The target is a glutaredoxin domain-containing protein from Nocardia, or possibly one domain of it: MPSRDVELYMHGTPDHPRTAHSLLACRMLAYHGITYTAYDILTDQPARKRAQTASGVGMWPQVFADSEYLGGTEVLTELLRSGQLRSDRNATQP

The starting binder is a nanobody, numbered sequentially rather than by an antibody scheme: QVQLVESGGGLVQPGRSLRLSCAASGYISSLSAVAWYRQAPGKQRELVASITSSGITNYADSVKGRFTISRDNGKNTVYLQMNSLKPEDTAVYYCNVPLSGYWGQGTQVTVSS

In silico complex, binder last:
């Protein structure tokens, strides 16, 4: 099944998140098995501008899927919990 | 899954108000988020506001303090109350369930100076 192209614009990197909201977003994506590309808006100014222009907000983190801005950490958590955003999980199939 | 139909657009003078409605064909209480977007001629579609099933809201900076998103799960409807309208709010407004792939017809809002 095709996966979505998930992007996370965050403070810091997944290995070194710099805020609690960025840390939680990374943990939620990892827990749900979502593959994503992360951009550190503290060091990547073009990514910061691109995301802010597309989303229209100056708050972080910002989550996109298939170039659609979804929201921040709280919206992400709701989308993951509901299954609206999910991974292609079939690792246990015989 | 859930189909959404927008209504409530129109032509209004600057400073006036409109209330947009987004009626759902399925129950929206099981969905994580519903959002309003807008697209003006020659511009990319942008998020205006979103609301989660728990009632957490998010707004574009350009509309904060003027627009209010709300949901009524009993009526399967999400609303966008738009106050203090400006000419730059002129656009087609769409409601959407994020990642659904469904985009309704939209509703035109025109703010004439």
């Amino acid at each position: 099944m095709p996966s979505r192209d998930v992007e996370l614009y965050m403070h810091g990197t997944p290995d070194h998140p710099r805020t609690a909201h960025s840390l939680l977003a990374c943990r939620m994506l990892a827990y749900h098995g979502i593959t994503y590309t992360a951009y550190d808006i503290l060091t990547d100014q073009p990514a910061r501008k691109r995301a802010q222009t597309a989303s229209g907000v100056g708050m972080w983190p910002q989550v996109f899927a298939d170039s659609e801005y979804l929201g921040g950490t709280e919206v992400l958590t709701e989308l993951l919990r509901s299954g609206q955003l999910r991974s292609d999980r079939n690792a246990t199939q015989p | 899954q859930v189909q959404l139909v927008e209504s409530g657009g129109g032509l209004v003078q600057p400073g006036r108000s409109l209330r947009l409605s987004c009626a759902a064909s399925g129950y929206i209480s099981s969905l994580s988020a519903v959002a309003w977007y807008r697209q003006a001629p020659g511009k990319q579609r942008e998020l205006v506001a979103s609301i989660t099933s728990s009632g957490i809201t998010n707004y574009a900076d350009s509309v904060k303090g003027r627009f209010t998103i709300s949901r009524d799960n009993g009526k399967n409807t999400v609303y966008l109350q738009m106050n203090s309208l400006k000419p730059e709010d002129t656009a087609v407004y769409y409601c959407n369930v994020p990642l659904s792939g469904y985009w309704g017809q939209g509703t035109q809002v025109t703010v004439s100076s």

The site on the target combines a helical face (Glu74, Val75, Glu78, Leu79, Ser82), strand residues (Ala65 and Glu68 through Gly71) and loops carrying Arg4, Gly56 through Met59, Gln84 and Leu85. The binder's CDR1 and CDR2 meet the helix, CDR3 lies near Leu70 and Gln84, and the framework touches Glu68, Tyr69 and the Val57 loop. Every structure and binding effect here comes from computation, not experiment.

All substitutions are in the binder. Each mutant is built from and compared with the current lead, initially the starting design.

Q: In CDR3, Pro98 makes a backbone hydrogen bond to target Gln84. Is there any binding penalty from Pro98Asp?

A: Yes, a penalty is predicted, and no reliable pose emerges. Aspartate may be repelled by nearby target Glu68. The starting design stays.

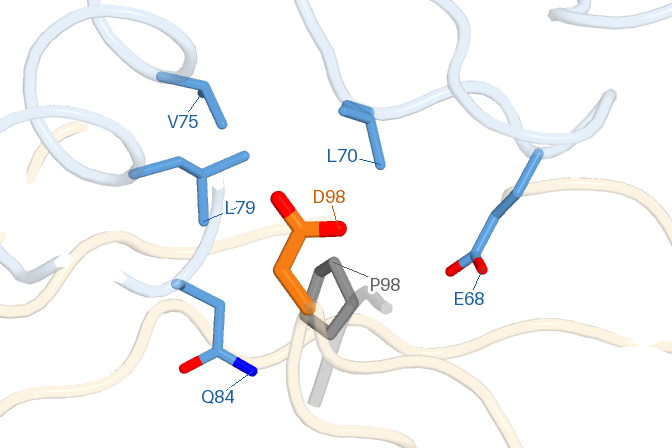
Pro98Asp laid onto the earlier pose near target Glu68 and Gln84, with the old side chain gray, the new one orange and target residues blue. These views use one predicted model apiece and draw its polar contacts as dashes; the description keeps to bonds found in a majority of the models.

Q: In CDR1, Ser32 rests against target Glu78 and Leu79, while Ala33 only grazes Val75 and Leu79. Would swapping in Ser32Pro and Ala33Leu upgrade binding?

A: Yes, it is a predicted upgrade, and this mutant becomes the current lead. Pro32 meets target Gln84 and Leu33 packs against Val75 and Leu79, although binder Ser53 loses its hydrogen bond to Glu78. Better nonpolar coverage may explain the gain, but neither substitution can be credited alone.

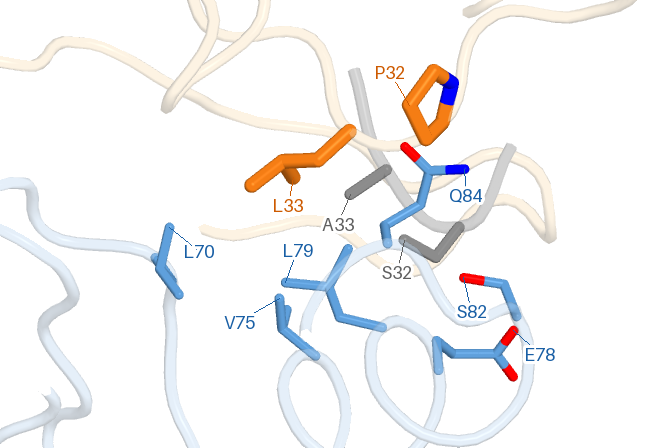
Ser32Pro and Ala33Leu beside target Val75, Leu79 and Gln84.

Q: Asn58 in CDR2 makes only glancing contact with target Gly71 and Val75. Should Asn58Ile go into an affinity-maturation round?

A: Yes; it greatly boosts predicted binding and is carried forward. Ile58 settles against target Tyr69, Gly71 and Val75. An aromatic ring, an exposed glycine and a valine form a largely nonpolar patch, which probably suits isoleucine better than a polar amide.

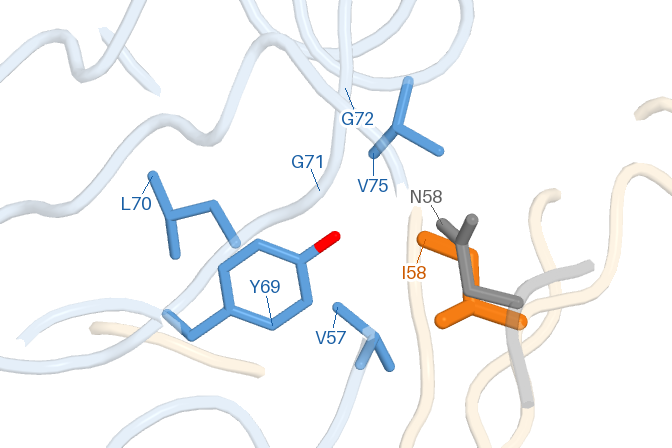
Asn58Ile beside target Tyr69, Gly71 and Val75.

Q: Pro98 still bonds through its backbone to target Gln84. With Pro98His, would the complex be more or less stable?

A: Much less stable, by prediction, so the current lead stands. No trustworthy pose is found. A bulky ring close to the backbone may fit poorly here.

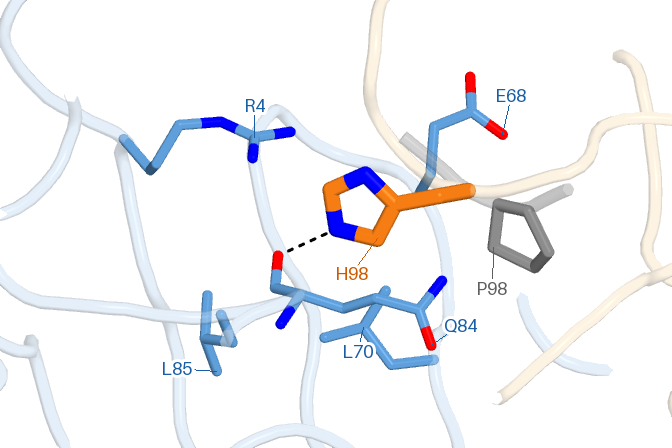
Pro98His near target Glu68, Leu70 and Gln84.

Q: Pro32 now touches target Ser82 and Gln84. Leu33 covers Val75 and Leu79 and has a backbone bond to Gln84. Would a Pro32His, Leu33Val mutant outcompete the current lead?

A: No, it is predicted to lose and is dropped. His32 keeps only Ser82, and Val33 keeps its packing without the Gln84 bond. Binder Thr52 and Ser54 lose hydrogen bonds to target Glu78 while Ser53 gains one, suggesting that changes in CDR1 also disturb CDR2.

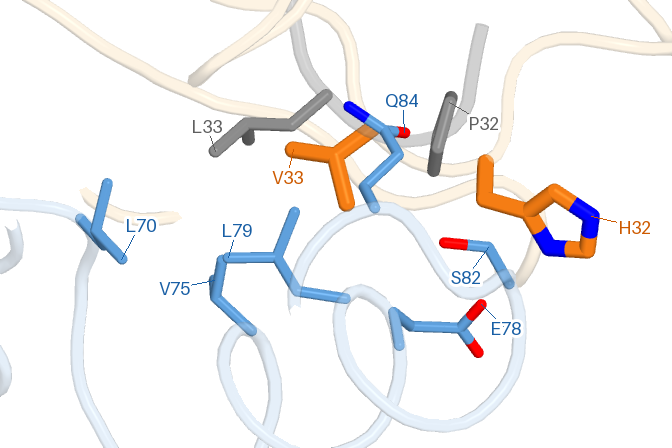
Pro32His and Leu33Val near target Val75, Leu79, Ser82 and Gln84.

Q: Leu99 in CDR3 nestles among target Arg4, Ala65, Leu70 and Leu85, with backbone bonds to Arg4 and Glu68. Pro32 touches Ser82 and Gln84. Is there a penalty from Pro32His with Leu99Ile?

A: Yes, a large predicted penalty; neither is kept. His32 hydrogen-bonds to Gln84, and Ile99 packs against Leu70, Leu79 and Gln84, leaving Ala65 and Leu85. Binder Leu33 and Pro98 lose their backbone bonds to Gln84. Isoleucine's earlier branching may reseat CDR3, though His32 could share the blame.

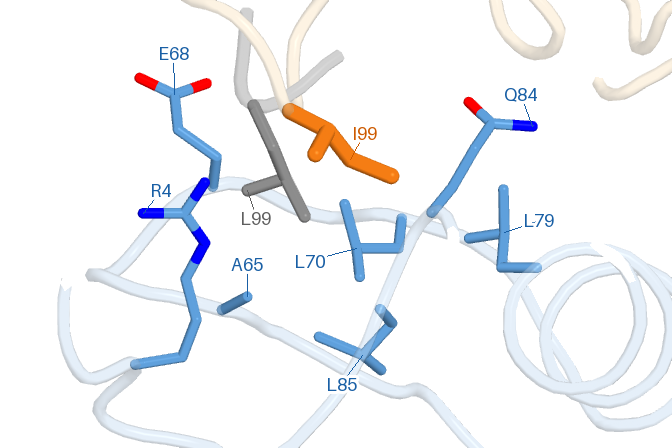
Leu99Ile among target Arg4, Leu70, Leu79 and Gln84.

Q: Suppose Leu99Val alone replaces that leucine between target Arg4, Ala65, Leu70 and Leu85. Would that be an upgrade?

A: No, it is a steep predicted downgrade and is discarded. Val99 retains Arg4, Leu70 and Leu85 but loses Ala65 and the backbone bond to Glu68. Framework contacts shift too, with binder Asp61 leaving target Val57. Valine is probably too short to fill this hollow.

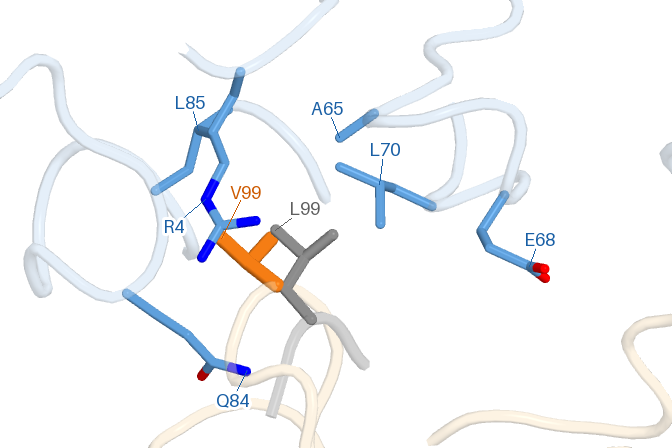
Leu99Val among target Arg4, Ala65, Leu70 and Leu85.

Q: Val97 in CDR3 just brushes target Gln84, and Leu99 occupies the hollow by Leu70. Should Val97His with Leu99Gln enter affinity maturation?

A: No; the pair severely undermines predicted binding and yields no dependable pose. Burying a polar amide among leucines is likely costly, but the effect of His97 cannot be separated out.

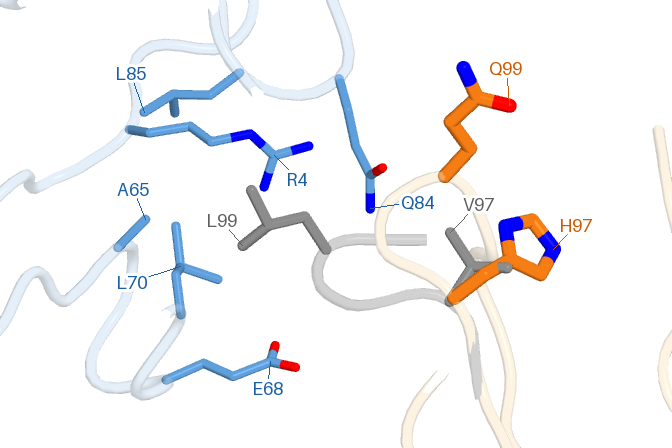
Val97His and Leu99Gln laid onto the earlier pose near target Arg4, Leu70 and Gln84.

Q: Pro98 bonds to target Gln84, and Leu99 lies against Arg4, Ala65, Leu70 and Leu85. Would Pro98His with Leu99Asp make the complex more or less stable?

A: Far less stable in the model, with no convincing pose, so both are left out. His98 is already unfavorable alone, and Asp99 would presumably add a buried charge near target Glu68.

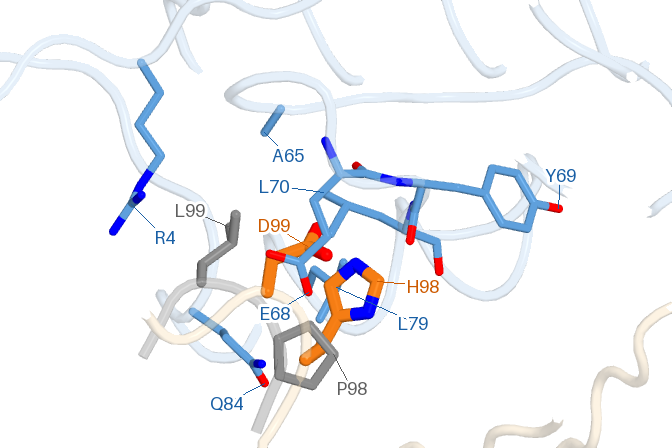
Pro98His and Leu99Asp laid onto the earlier pose near target Glu68, Leu70 and Gln84.

Q: Ile56 in CDR2 leans on target Glu74, while Leu99 fills its hollow by Leu70. Would an Ile56Arg, Leu99Gln mutant outcompete the current lead?

A: No, it is expected to lose, and the current lead remains. The binder adopts a different pose. Arg56 forms salt bridges with target Asp66 and Glu68, while Gln99 packs against Val57, Met59 and Gly72 and hydrogen-bonds to Tyr69 and nearby backbone. These new contacts apparently do not repay the loss of the original fit.

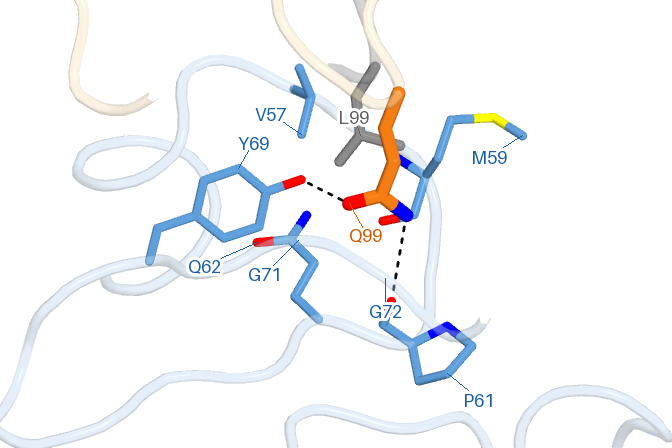
Leu99Gln near target Val57, Met59 and Tyr69, with the old binder laid onto the new pose.

Q: Pro98 offers its backbone bond to target Gln84. Is there any penalty from Pro98Lys?

A: None; the prediction is a bonus, and this mutant becomes the current lead. Lys98 keeps that bond, lies along target Glu68 and hydrogen-bonds to the backbone of Tyr69. Binder Ser53 and Ser54 gain bonds to Glu78, though CDR1 gives up some contacts. A slender, flexible, positive side chain plausibly suits this acidic edge in a way that aspartate and histidine do not.

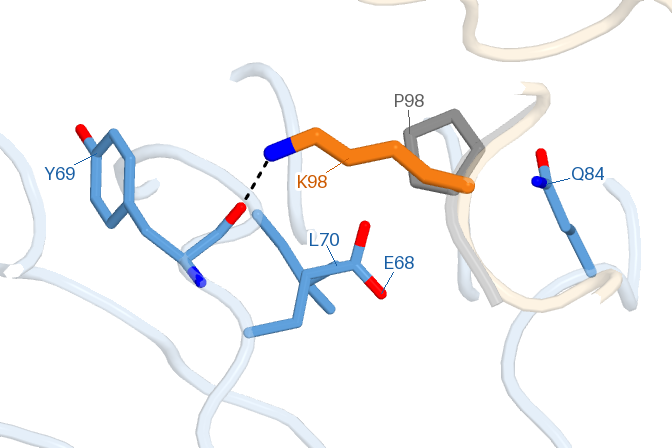
Pro98Lys beside target Glu68, Tyr69 and Gln84.

Q: Leu99 now contacts target Arg4, Leu70 and Gln84, with a backbone bond to Arg4. Would swapping in Leu99Ala be an upgrade?

A: No, a major downgrade is predicted, with no credible pose, and leucine stays. A lone methyl group probably leaves the hollow mostly empty, consistent with the valine result.

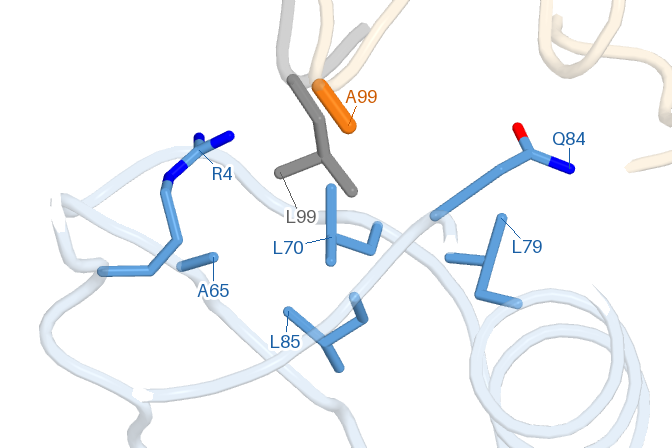
Leu99Ala near target Arg4, Leu70 and Gln84.

Q: Ile58 covers target Tyr69, Gly71 and Val75. Lys98 touches Glu68 and bonds to Tyr69 and Gln84. Should Ile58Trp with Lys98Arg go into affinity maturation?

A: No; together they sharply weaken predicted binding, and the pose is uncertain. Tryptophan may be too large for its patch, or arginine may not reproduce lysine's fit despite sharing its charge. This mutant cannot distinguish the two.

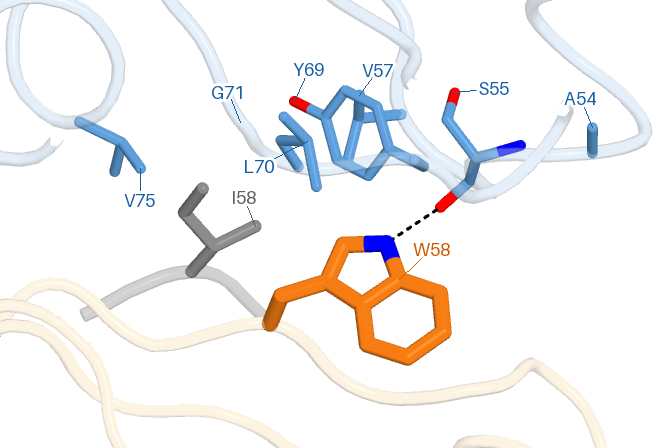
Ile58Trp near target Tyr69, Gly71 and Val75.

Q: Pro32 now rests only on target Gln84. With Pro32Val, would the complex be more or less stable?

A: More stable, according to the model, so Val32 joins the current lead. It reaches both Ser82 and Gln84. Binder Leu33 also regains target Val75, and Leu99 picks up Leu79. Valine stays compact while lifting proline's backbone constraint, which may let the loops settle more closely.

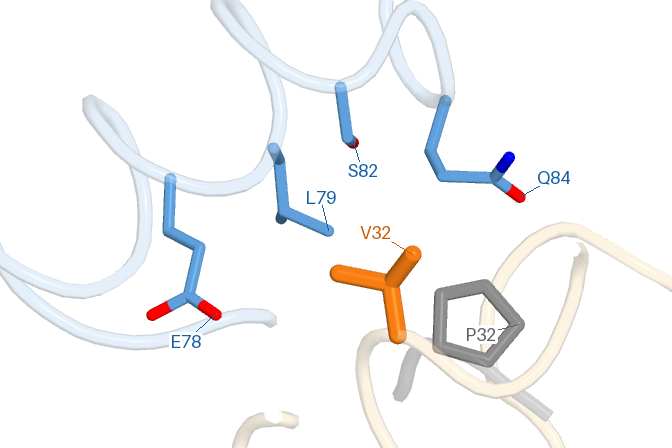
Pro32Val beside target Leu79, Ser82 and Gln84.

Q: Lys98 runs along target Glu68 and bonds to the Tyr69 backbone. Would a Lys98Pro mutant outcompete the current lead?

A: No, the model has it losing, and lysine stays. Binder Pro98, Val32 and Leu33 all make backbone bonds to target Gln84, but lysine's contacts vanish and Leu99 leaves Leu79. The reach toward Glu68 and Tyr69 seems worth more than the added backbone bonds.

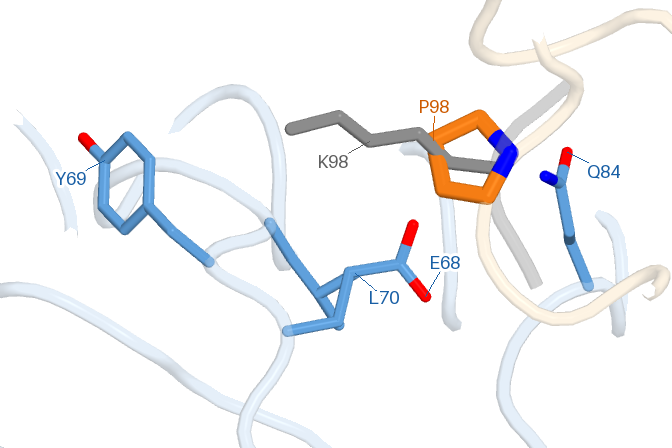
Lys98Pro near target Glu68, Tyr69 and Gln84.

Q: Thr52 in CDR2 sits against target Val75 and Glu78 and hydrogen-bonds to Glu78. Is there a penalty from Thr52Lys?

A: Yes, a heavy predicted penalty, with no reliable pose; it is not adopted. Although lysine complements Glu78 in charge, there is probably too little room for it against the helix.

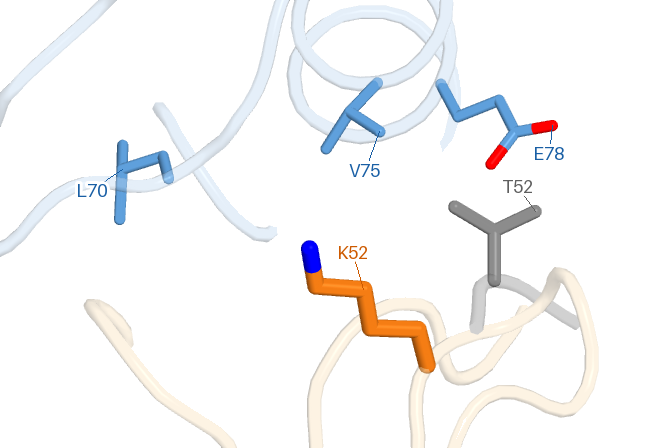
Thr52Lys near target Leu70, Val75 and Glu78.

Q: Suppose Thr52Glu replaces that same threonine against target Val75 and Glu78. Would binding be upgraded?

A: No, this is a large predicted downgrade, again without a trustworthy pose, so threonine remains. Target Glu74 and Glu78 may repel glutamate. Since both charges fare badly, size and the loss of threonine's hydroxyl are the likelier shared causes.

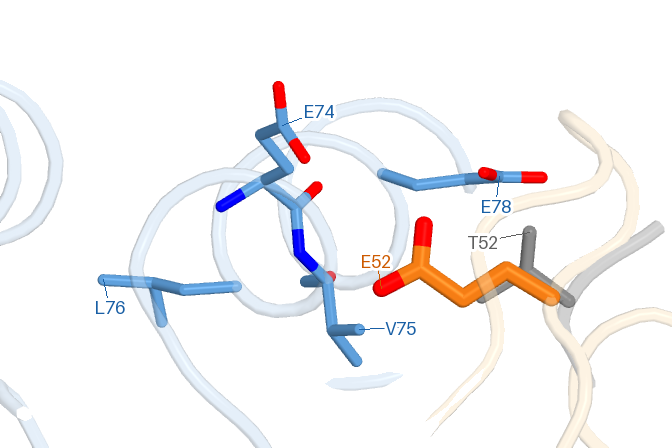
Thr52Glu laid onto the earlier pose near target Glu74, Val75 and Glu78.

Q: Ile58 spans target Tyr69, Gly71 and Val75, and its neighbor Tyr59 skims Val57. Should Ile58Tyr with Tyr59Asp enter affinity maturation?

A: No; the pair greatly reduces predicted binding. Tyr58 keeps only Tyr69, and Asp59 still hardly meets Val57. A flat ring may match the patch less well than a branched chain, although Asp59 could also contribute.

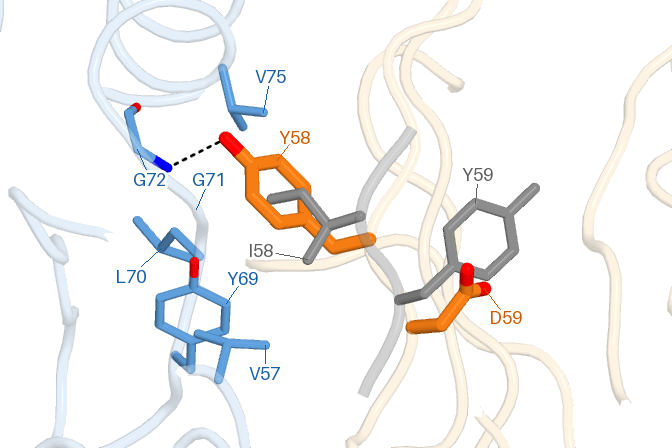
Ile58Tyr and Tyr59Asp near target Val57, Tyr69, Gly71 and Val75.

Q: Ile58 still packs against target Tyr69, Gly71 and Val75. Would Ile58Asn make the complex more or less stable?

A: Much less stable, as modelled, so isoleucine stays. Asn58 merely grazes Tyr69. This single reversal supports the inference that nonpolar packing here matters greatly.

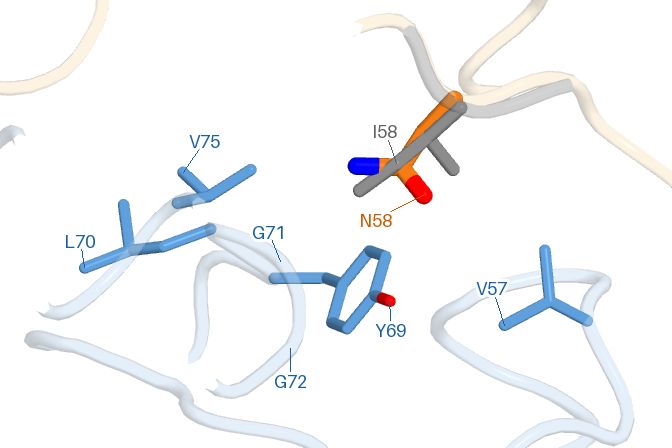
Ile58Asn near target Tyr69, Gly71 and Val75.

The best design overall carries Ser32Val, Ala33Leu, Asn58Ile and Pro98Lys. It has a confidently modelled interface and is predicted to bind far better than the starting nanobody.

Its sequence is: QVQLVESGGGLVQPGRSLRLSCAASGYISSLVLVAWYRQAPGKQRELVASITSSGITIYADSVKGRFTISRDNGKNTVYLQMNSLKPEDTAVYYCNVKLSGYWGQGTQVTVSS

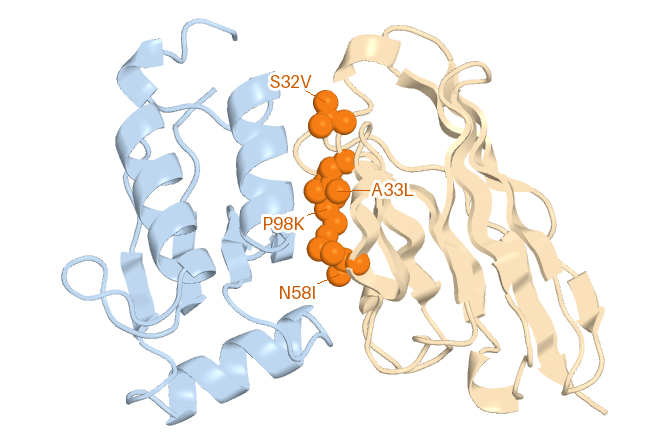
The final complex, with the target pale blue, the binder pale orange and the side chains that differ from the start as orange spheres.

For this target, the predictions favor well-fitted aliphatic side chains at the core of the interface: binder Ile58 on target Tyr69, Gly71 and Val75, and binder Leu99 by Arg4, Leu70, Leu79 and Gln84. In CDR1 they favor compact Val32 against target Ser82 and Gln84, with Leu33 over Leu70, Val75 and Leu79, although Leu33 is never tested alone.

Among polar residues, they favor a small hydroxyl side chain at binder position 52, where threonine joins Ser53 and Ser54 in bonding to target Glu78, and lysine at binder position 98, reaching target Glu68 and Tyr69.

They argue against long charged residues at binder position 52, asparagine at 58, aspartate or histidine at 98, and shorter side chains at 99. Histidine at 32, aromatics at 58, and isoleucine or polar residues at 99 also look best avoided, though that evidence comes only from paired substitutions.